A binder for the cyclin-dependent kinases regulatory subunit from saccharomyceta faced a mixed chemical problem. The site, a set of strands and their adjoining loops, presented aromatic and aliphatic side chains, which favor burial, alongside charged ones, which are costly to strip of water.

The target sequence was: MSYSQPRPRELTPQEKERIFSFREKYYYSPRYSDDHYEYRHVALPRELLKLIPSDYFTENGTFKILTEEEWRGQLGITQSLGWAHYDCHAPEPHILLFRRAKN

The starting minibinder, 89 residues long, was: GAEITIDEKNARATVKSDDKELAEKLKDIMETMMSSGTRSEVQGVSTYAKRLPDGSEMKVSFKLNSNNRVIYLFIKVDGDFIFSHAPAR

Predicted complex (target, then binder):
Amino acid sequence: MSYSQPRPRELTPQEKERIFSFREKYYYSPRYSDDHYEYRHVALPRELLKLIPSDYFTENGTFKILTEEEWRGQLGITQSLGWAHYDCHAPEPHILLFRRAKN
Amino acid sequence: GAEITIDEKNARATVKSDDKELAEKLKDIMETMMSSGTRSEVQGVSTYAKRLPDGSEMKVSFKLNSNNRVIYLFIKVDGDFIFSHAPAR
């Protein structure tokens, strides 16, 4: 997967503390699959979007495709290894779509 | 896994699944929503919304590939996901 450049900045400690306080409100969907991938989506609280630096988003208001360091390390999304952020749900931009190869 | 194909202009859906009850229900929901719901589109994702007789709001959202196959589809009632689907291929 190719990531857009430039990459969003790291959060300040204050930003991370504020954002991480919402982690208990993150919604992790059950997994669903096709022949090649498992999928899941993670919904962040809508109010969190205004706390995340704007360089995490495209000009259209959806998340950029985030690296694992960005969605795990900066935004505090916690899930097992191998998940990749692959798409957005544009009508509800607080929802990130993830997939993982089944092999 | 189910395979879902949507002909949006004709409000038709084809659902191929081993779960025939689910397939028939999904087809009915999608065709009803495309026929009578209010359509919006954000960056290639179609959403159909309709207020149900009990006062709740149903939304069906989907993204299609160039062959009109569903890349993903969500059904929500009053903001709660009641069905999520990803493509067969």

Every structure and binding outcome described here was computed rather than measured. The starting design, which could not be placed reliably on the target, served as the first running best. All edits were to the binder.

Round 1 put isoleucine in place of Ser61 and leucine in place of Phe74, and the takeaway was that predicted binding deteriorated. These edits lay in strands 5 and 6. With no dependable pose before or after, contacts could not explain the decline.

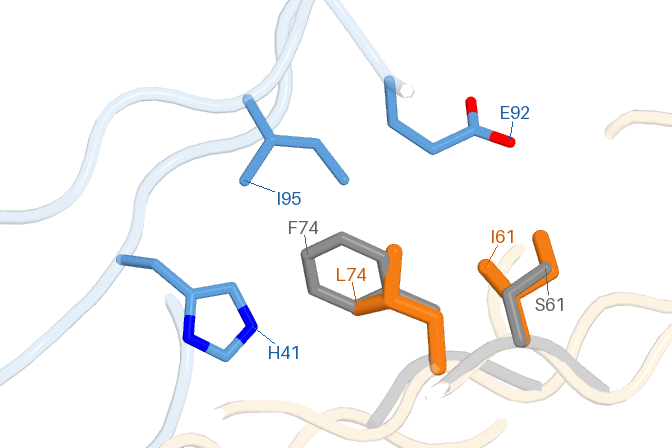
Leucine in place of Phe74 and isoleucine in place of Ser61 are overlaid near target His41, Glu92 and Ile95, with old side chains gray, new ones orange and target residues blue. Here and below, any dashes link polar atoms that lie close in one sampled model; the text counts only contacts that most of the models share.

For round 2, with phenylalanine in place of Tyr72 and arginine in place of Ala88, the model indicated impaired binding. Strand 6 lost a hydroxyl and a loop gained a charge, but the binder's placement remained uncertain.

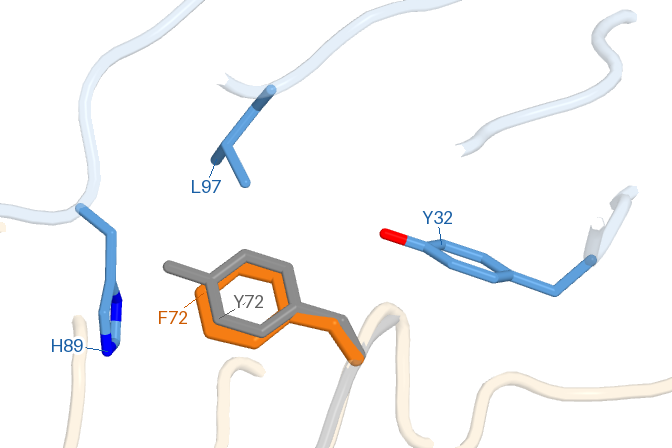
Phenylalanine in place of Tyr72 is overlaid near target Tyr32, His89 and Leu97.

In round 3, aspartate in place of Gln43 and histidine in place of Lys76 seemed unfavorable to predicted binding. The edits, in a loop and strand 6, shifted the binder's charge toward negative without settling its position.

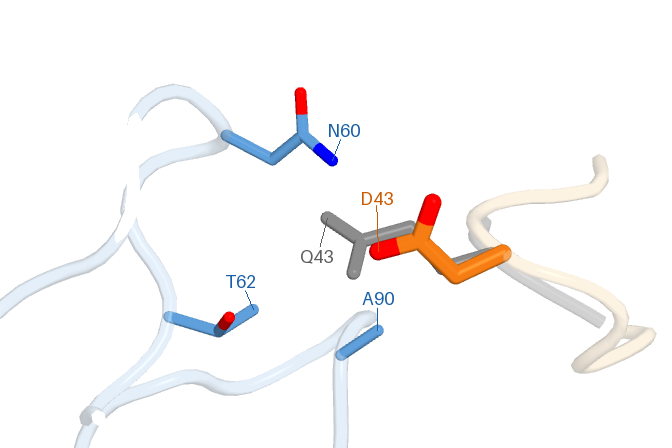
Aspartate in place of Gln43 appears with target Asn60, Thr62 and Ala90.

Following round 4, with tryptophan in place of Tyr72 and tyrosine in place of Phe81, the target was expected to be bound worse than by the running best. Larger aromatics on strands 6 and 7 yielded no trustworthy contacts to interpret.

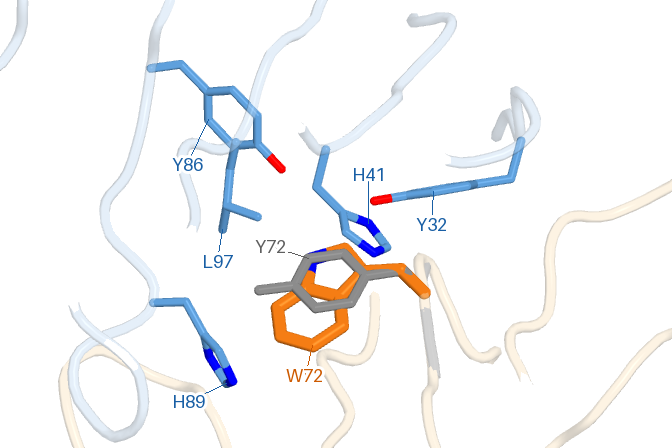
Tryptophan in place of Tyr72 is overlaid near target Tyr32, His41, His89 and Leu97.

The round 5 variant, with tyrosine in place of Phe74 and asparagine in place of Ala88, lost predicted affinity. Both edits added polar groups, but no reliable pose showed whether these found partners.

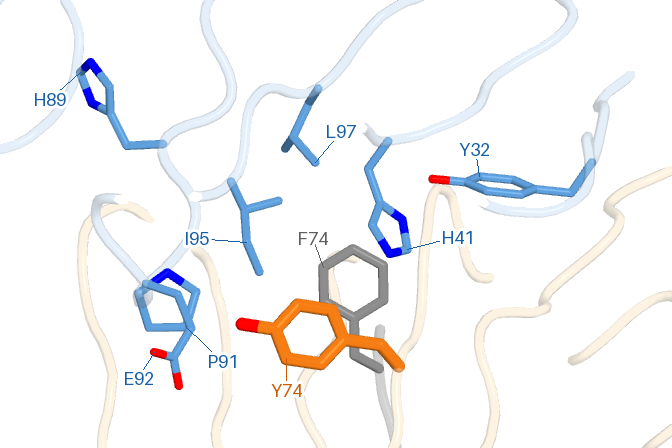
Tyrosine in place of Phe74 appears with target residues including His41, His89 and Leu97.

The takeaway for round 6, serine in place of Ala88, was that modelled binding held roughly steady. A small hydroxyl in this loop left the docking unresolved, and the starting design remained the running best.

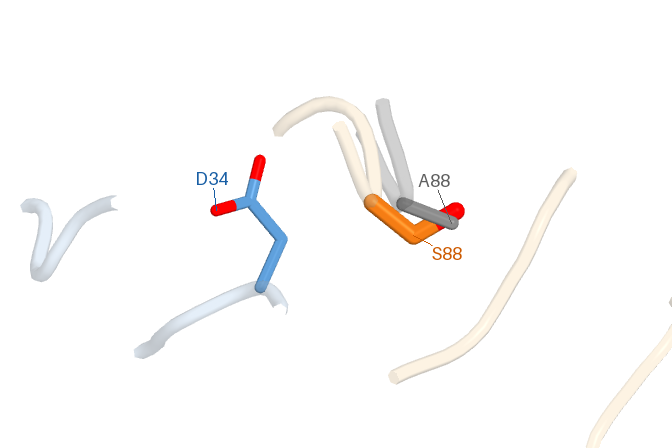
Serine in place of Ala88 appears with target Asp34.

For round 7, with threonine in place of Ser40 and arginine in place of Tyr72, the model indicated greatly improved binding. A well-defined pose emerged. Binder Arg72 formed a salt bridge with target Asp87, hydrogen-bonded to the backbone of target Cys88 and lay against target His89 and Leu97. Arginine suits such a mixed patch because its long hydrocarbon stem ends in a positive, hydrogen-donating group. Binder Thr40, in strand 3, made no persistent target contact, so the arginine was the likelier cause, although neither edit was tested alone. Both were carried forward.

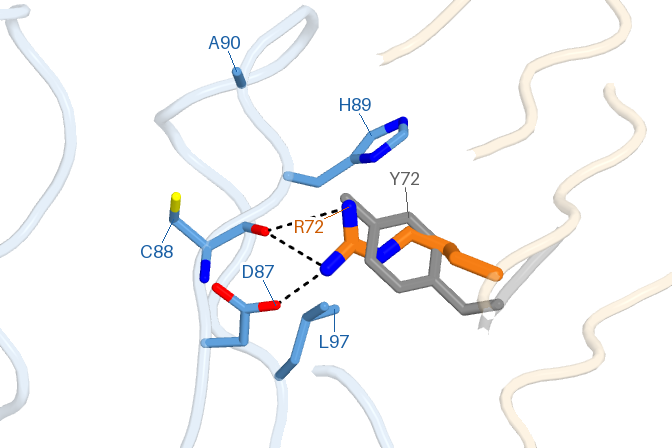
Arginine in place of Tyr72 appears with target Asp87, Cys88, His89 and Leu97.

In round 8, histidine in place of Val45 and glutamate in place of Arg72 seemed strongly unfavorable to predicted binding. The histidine, in strand 4, kept valine's contact with target Pro91 and added target His89. The glutamate hydrogen-bonded to that same His89 but lost arginine's salt bridge and backbone bond, and contacts with target Asn60 and Tyr32 lapsed elsewhere. Repulsion from target Asp87 was a plausible contributor. Neither edit was kept.

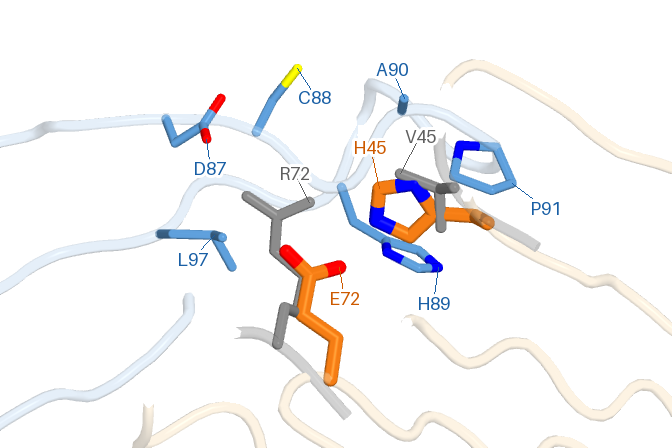
Glutamate in place of Arg72 and histidine in place of Val45 appear with target Asp87, His89 and Pro91.

Following round 9, with phenylalanine in place of Pro87, the target was expected to be bound better than by the running best. Either residue, in strand 7, only grazed target Asp34 and Tyr39. Meanwhile, binder Arg72 lost its packing against target His89, and binder Ala86 its backbone hydrogen bond to target Tyr39. Contacts thus did not explain the gain, though removing proline may have relaxed the backbone. The edit was kept.

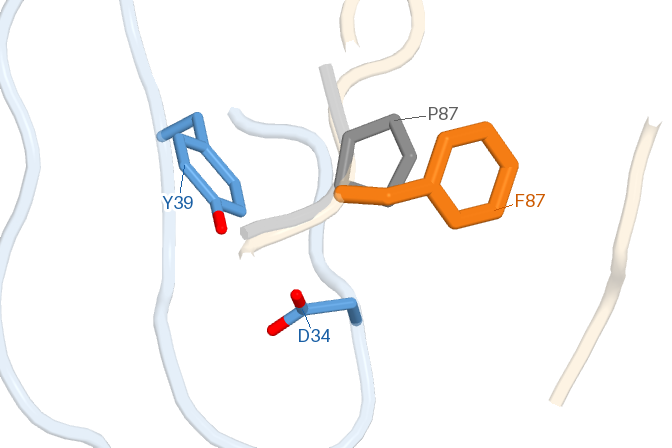
Phenylalanine in place of Pro87 appears with target Asp34 and Tyr39.

The round 10 variant, with phenylalanine in place of Lys76 and leucine in place of His85, showed a large loss of predicted affinity. The lysine's salt bridge to target Glu92 gave way to simple packing. In strand 7, the histidine's hydrogen bond to the backbone of target Ser33 was exchanged for leucine's contact with target Tyr32. Binder Lys59 took up a salt bridge with Glu92, but binder Val42, Ser84 and Ala86 lost packing contacts. Nonpolar groups apparently replaced these polar interactions poorly, and the pair was dropped.

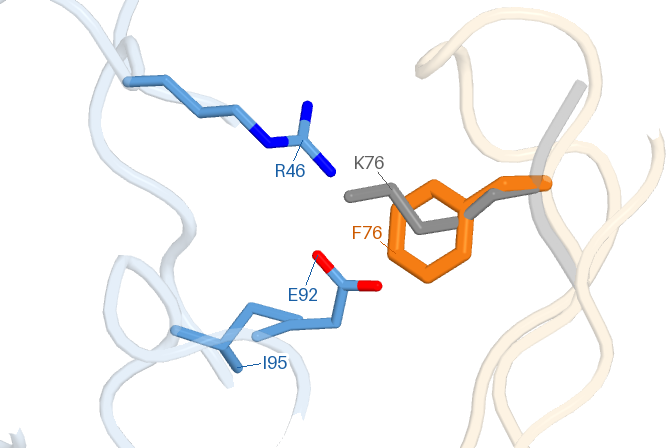
Phenylalanine in place of Lys76 is overlaid near target Arg46, Glu92 and Ile95.

Round 11 put tryptophan in place of Phe81, and the takeaway was little change in computed binding. Both rings rested against target Tyr27, His41 and Ile95, suggesting that this patch tolerated extra bulk without rewarding it. Phenylalanine stayed.

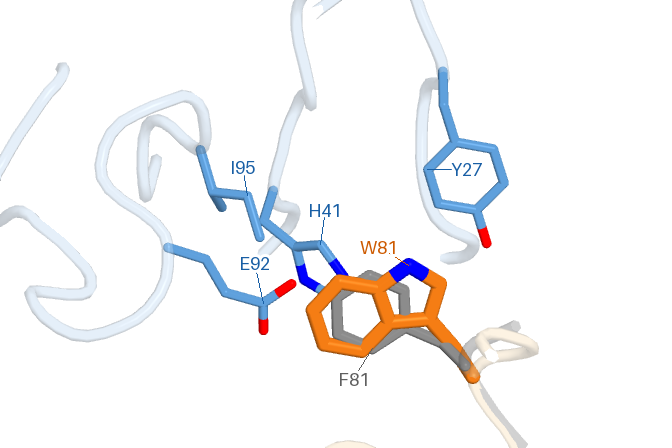
Tryptophan in place of Phe81 appears with target Tyr27, His41, Glu92 and Ile95.

For round 12, with isoleucine in place of Ala86 and arginine in place of Ala88, the model indicated severely impaired binding. Binder Ala86, in strand 7, had nestled against target Tyr32 and Tyr39. Binder Ala88 had touched target Tyr37 and made backbone hydrogen bonds to target Asp34 and Tyr39. The variant no longer docked reliably, perhaps because larger side chains prevented so close an approach, and it was discarded.

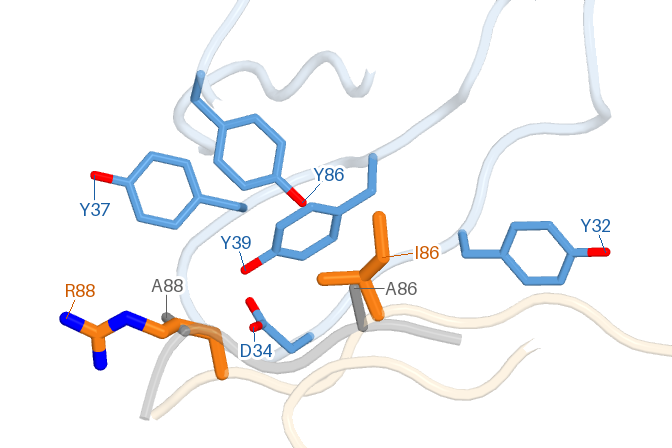
Arginine in place of Ala88 and isoleucine in place of Ala86 appear with target Tyr32, Asp34, Tyr37 and Tyr39.

In round 13, tyrosine in place of Lys63 and glutamine in place of Phe74 seemed highly unfavorable to predicted binding. The pose became uncertain. The lysine, in strand 5, had only brushed target Asp87, whereas the phenylalanine had lain against target His41, His89 and Leu97. Losing that ring was the more probable cause, though it was not isolated. The running best stood.

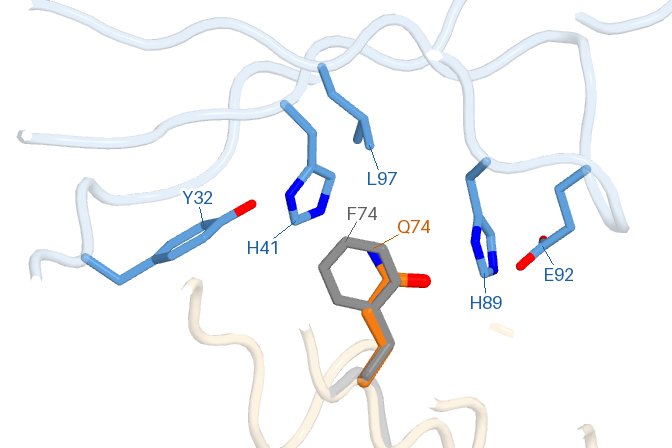
Glutamine in place of Phe74 is overlaid near target His41, His89 and Leu97.

Following round 14, with tyrosine in place of Phe81 and proline in place of Ser84, the target was expected to be bound far worse than by the running best. The binder adopted a different pose. The tyrosine met target Tyr27 and Ala43 but not His41 or Ile95, while the proline gave up serine's contact with target Tyr32 and scarcely reached target Tyr28. Proline lacks an amide hydrogen and may have disturbed strand 7, although the added hydroxyl could also have mattered. Both edits were rejected.

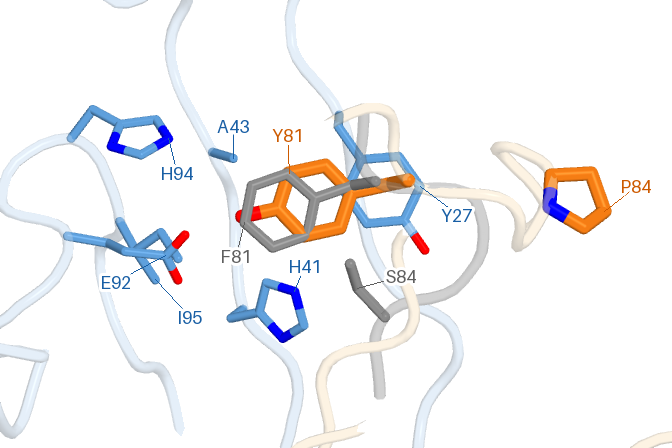
Tyrosine in place of Phe81 and proline in place of Ser84 are overlaid near target Tyr27, His41, Ala43 and Ile95.

The round 15 variant, with leucine in place of Arg72 and valine in place of Ala86, fell sharply in predicted affinity. Leucine touched target His89 and Leu97 but could not reproduce arginine's polar bonds to target Asp87 and Cys88. Valine kept target Tyr39 but lost Tyr32, and binder Ala88 parted from target Tyr37. Lost charge pairing, crowding or both may have been responsible, and the variant was set aside.

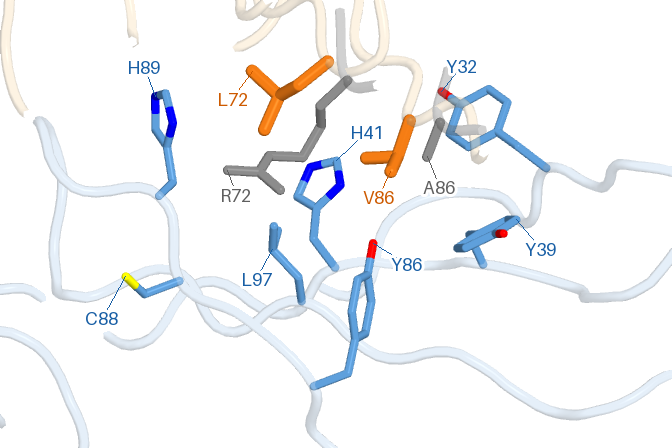
Valine in place of Ala86 and leucine in place of Arg72 appear with target Tyr32, Tyr39, His89 and Leu97.

The takeaway for round 16, with lysine in place of Arg69 and asparagine in place of Phe87, was that predicted binding improved. Binder position 69, in a loop, made no lasting target contact with either side chain, and asparagine skimmed target Asp34 and Tyr39 just as phenylalanine had. The contacts left this gain unexplained. Both edits were kept.

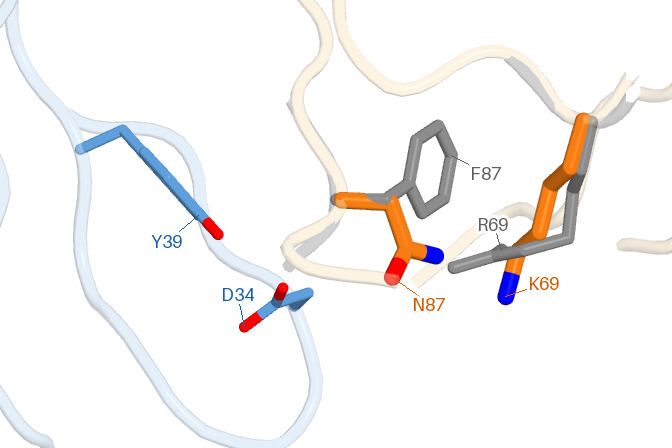
Asparagine in place of Phe87 and lysine in place of Arg69 appear with target Asp34 and Tyr39.

The round 16 design was the best overall, with a confidently modelled interface and far better predicted binding than the start. It carried threonine in place of Ser40, lysine in place of Arg69, arginine in place of Tyr72 and asparagine in place of Pro87.

Its sequence was: GAEITIDEKNARATVKSDDKELAEKLKDIMETMMSSGTRTEVQGVSTYAKRLPDGSEMKVSFKLNSNNKVIRLFIKVDGDFIFSHANAR

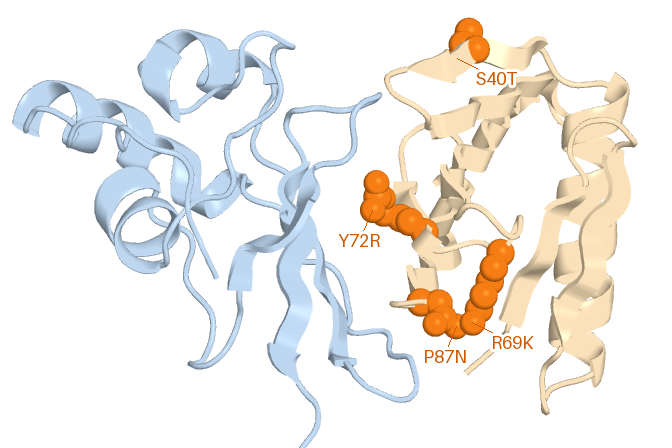
The whole final complex shows the target in pale blue, the binder in pale orange and the side chains that differ from the start as orange spheres.

The predictions favored a binder that met the target's acids with positive side chains: Arg72 for target Asp87 and the neighboring backbone, and Lys76 for target Glu92. They also favored aromatic rings, with Phe74 against target His41, His89 and Leu97, and phenylalanine or tryptophan at binder position 81 against target Tyr27, His41 and Ile95. The binder's small Ser84, Ala86 and Ala88 fitted along target Tyr32, Tyr37 and Tyr39, while its Val42, Gln43 and Val45 covered target Asn60, Ala90 and Pro91. Phenylalanine or asparagine served in better designs than proline did at binder position 87. The changes to avoid, judged only from paired edits, were removing the positive charge at binder position 72 or 76, replacing the phenylalanine at 74, introducing proline at 84 and adding bulk at 86 and 88.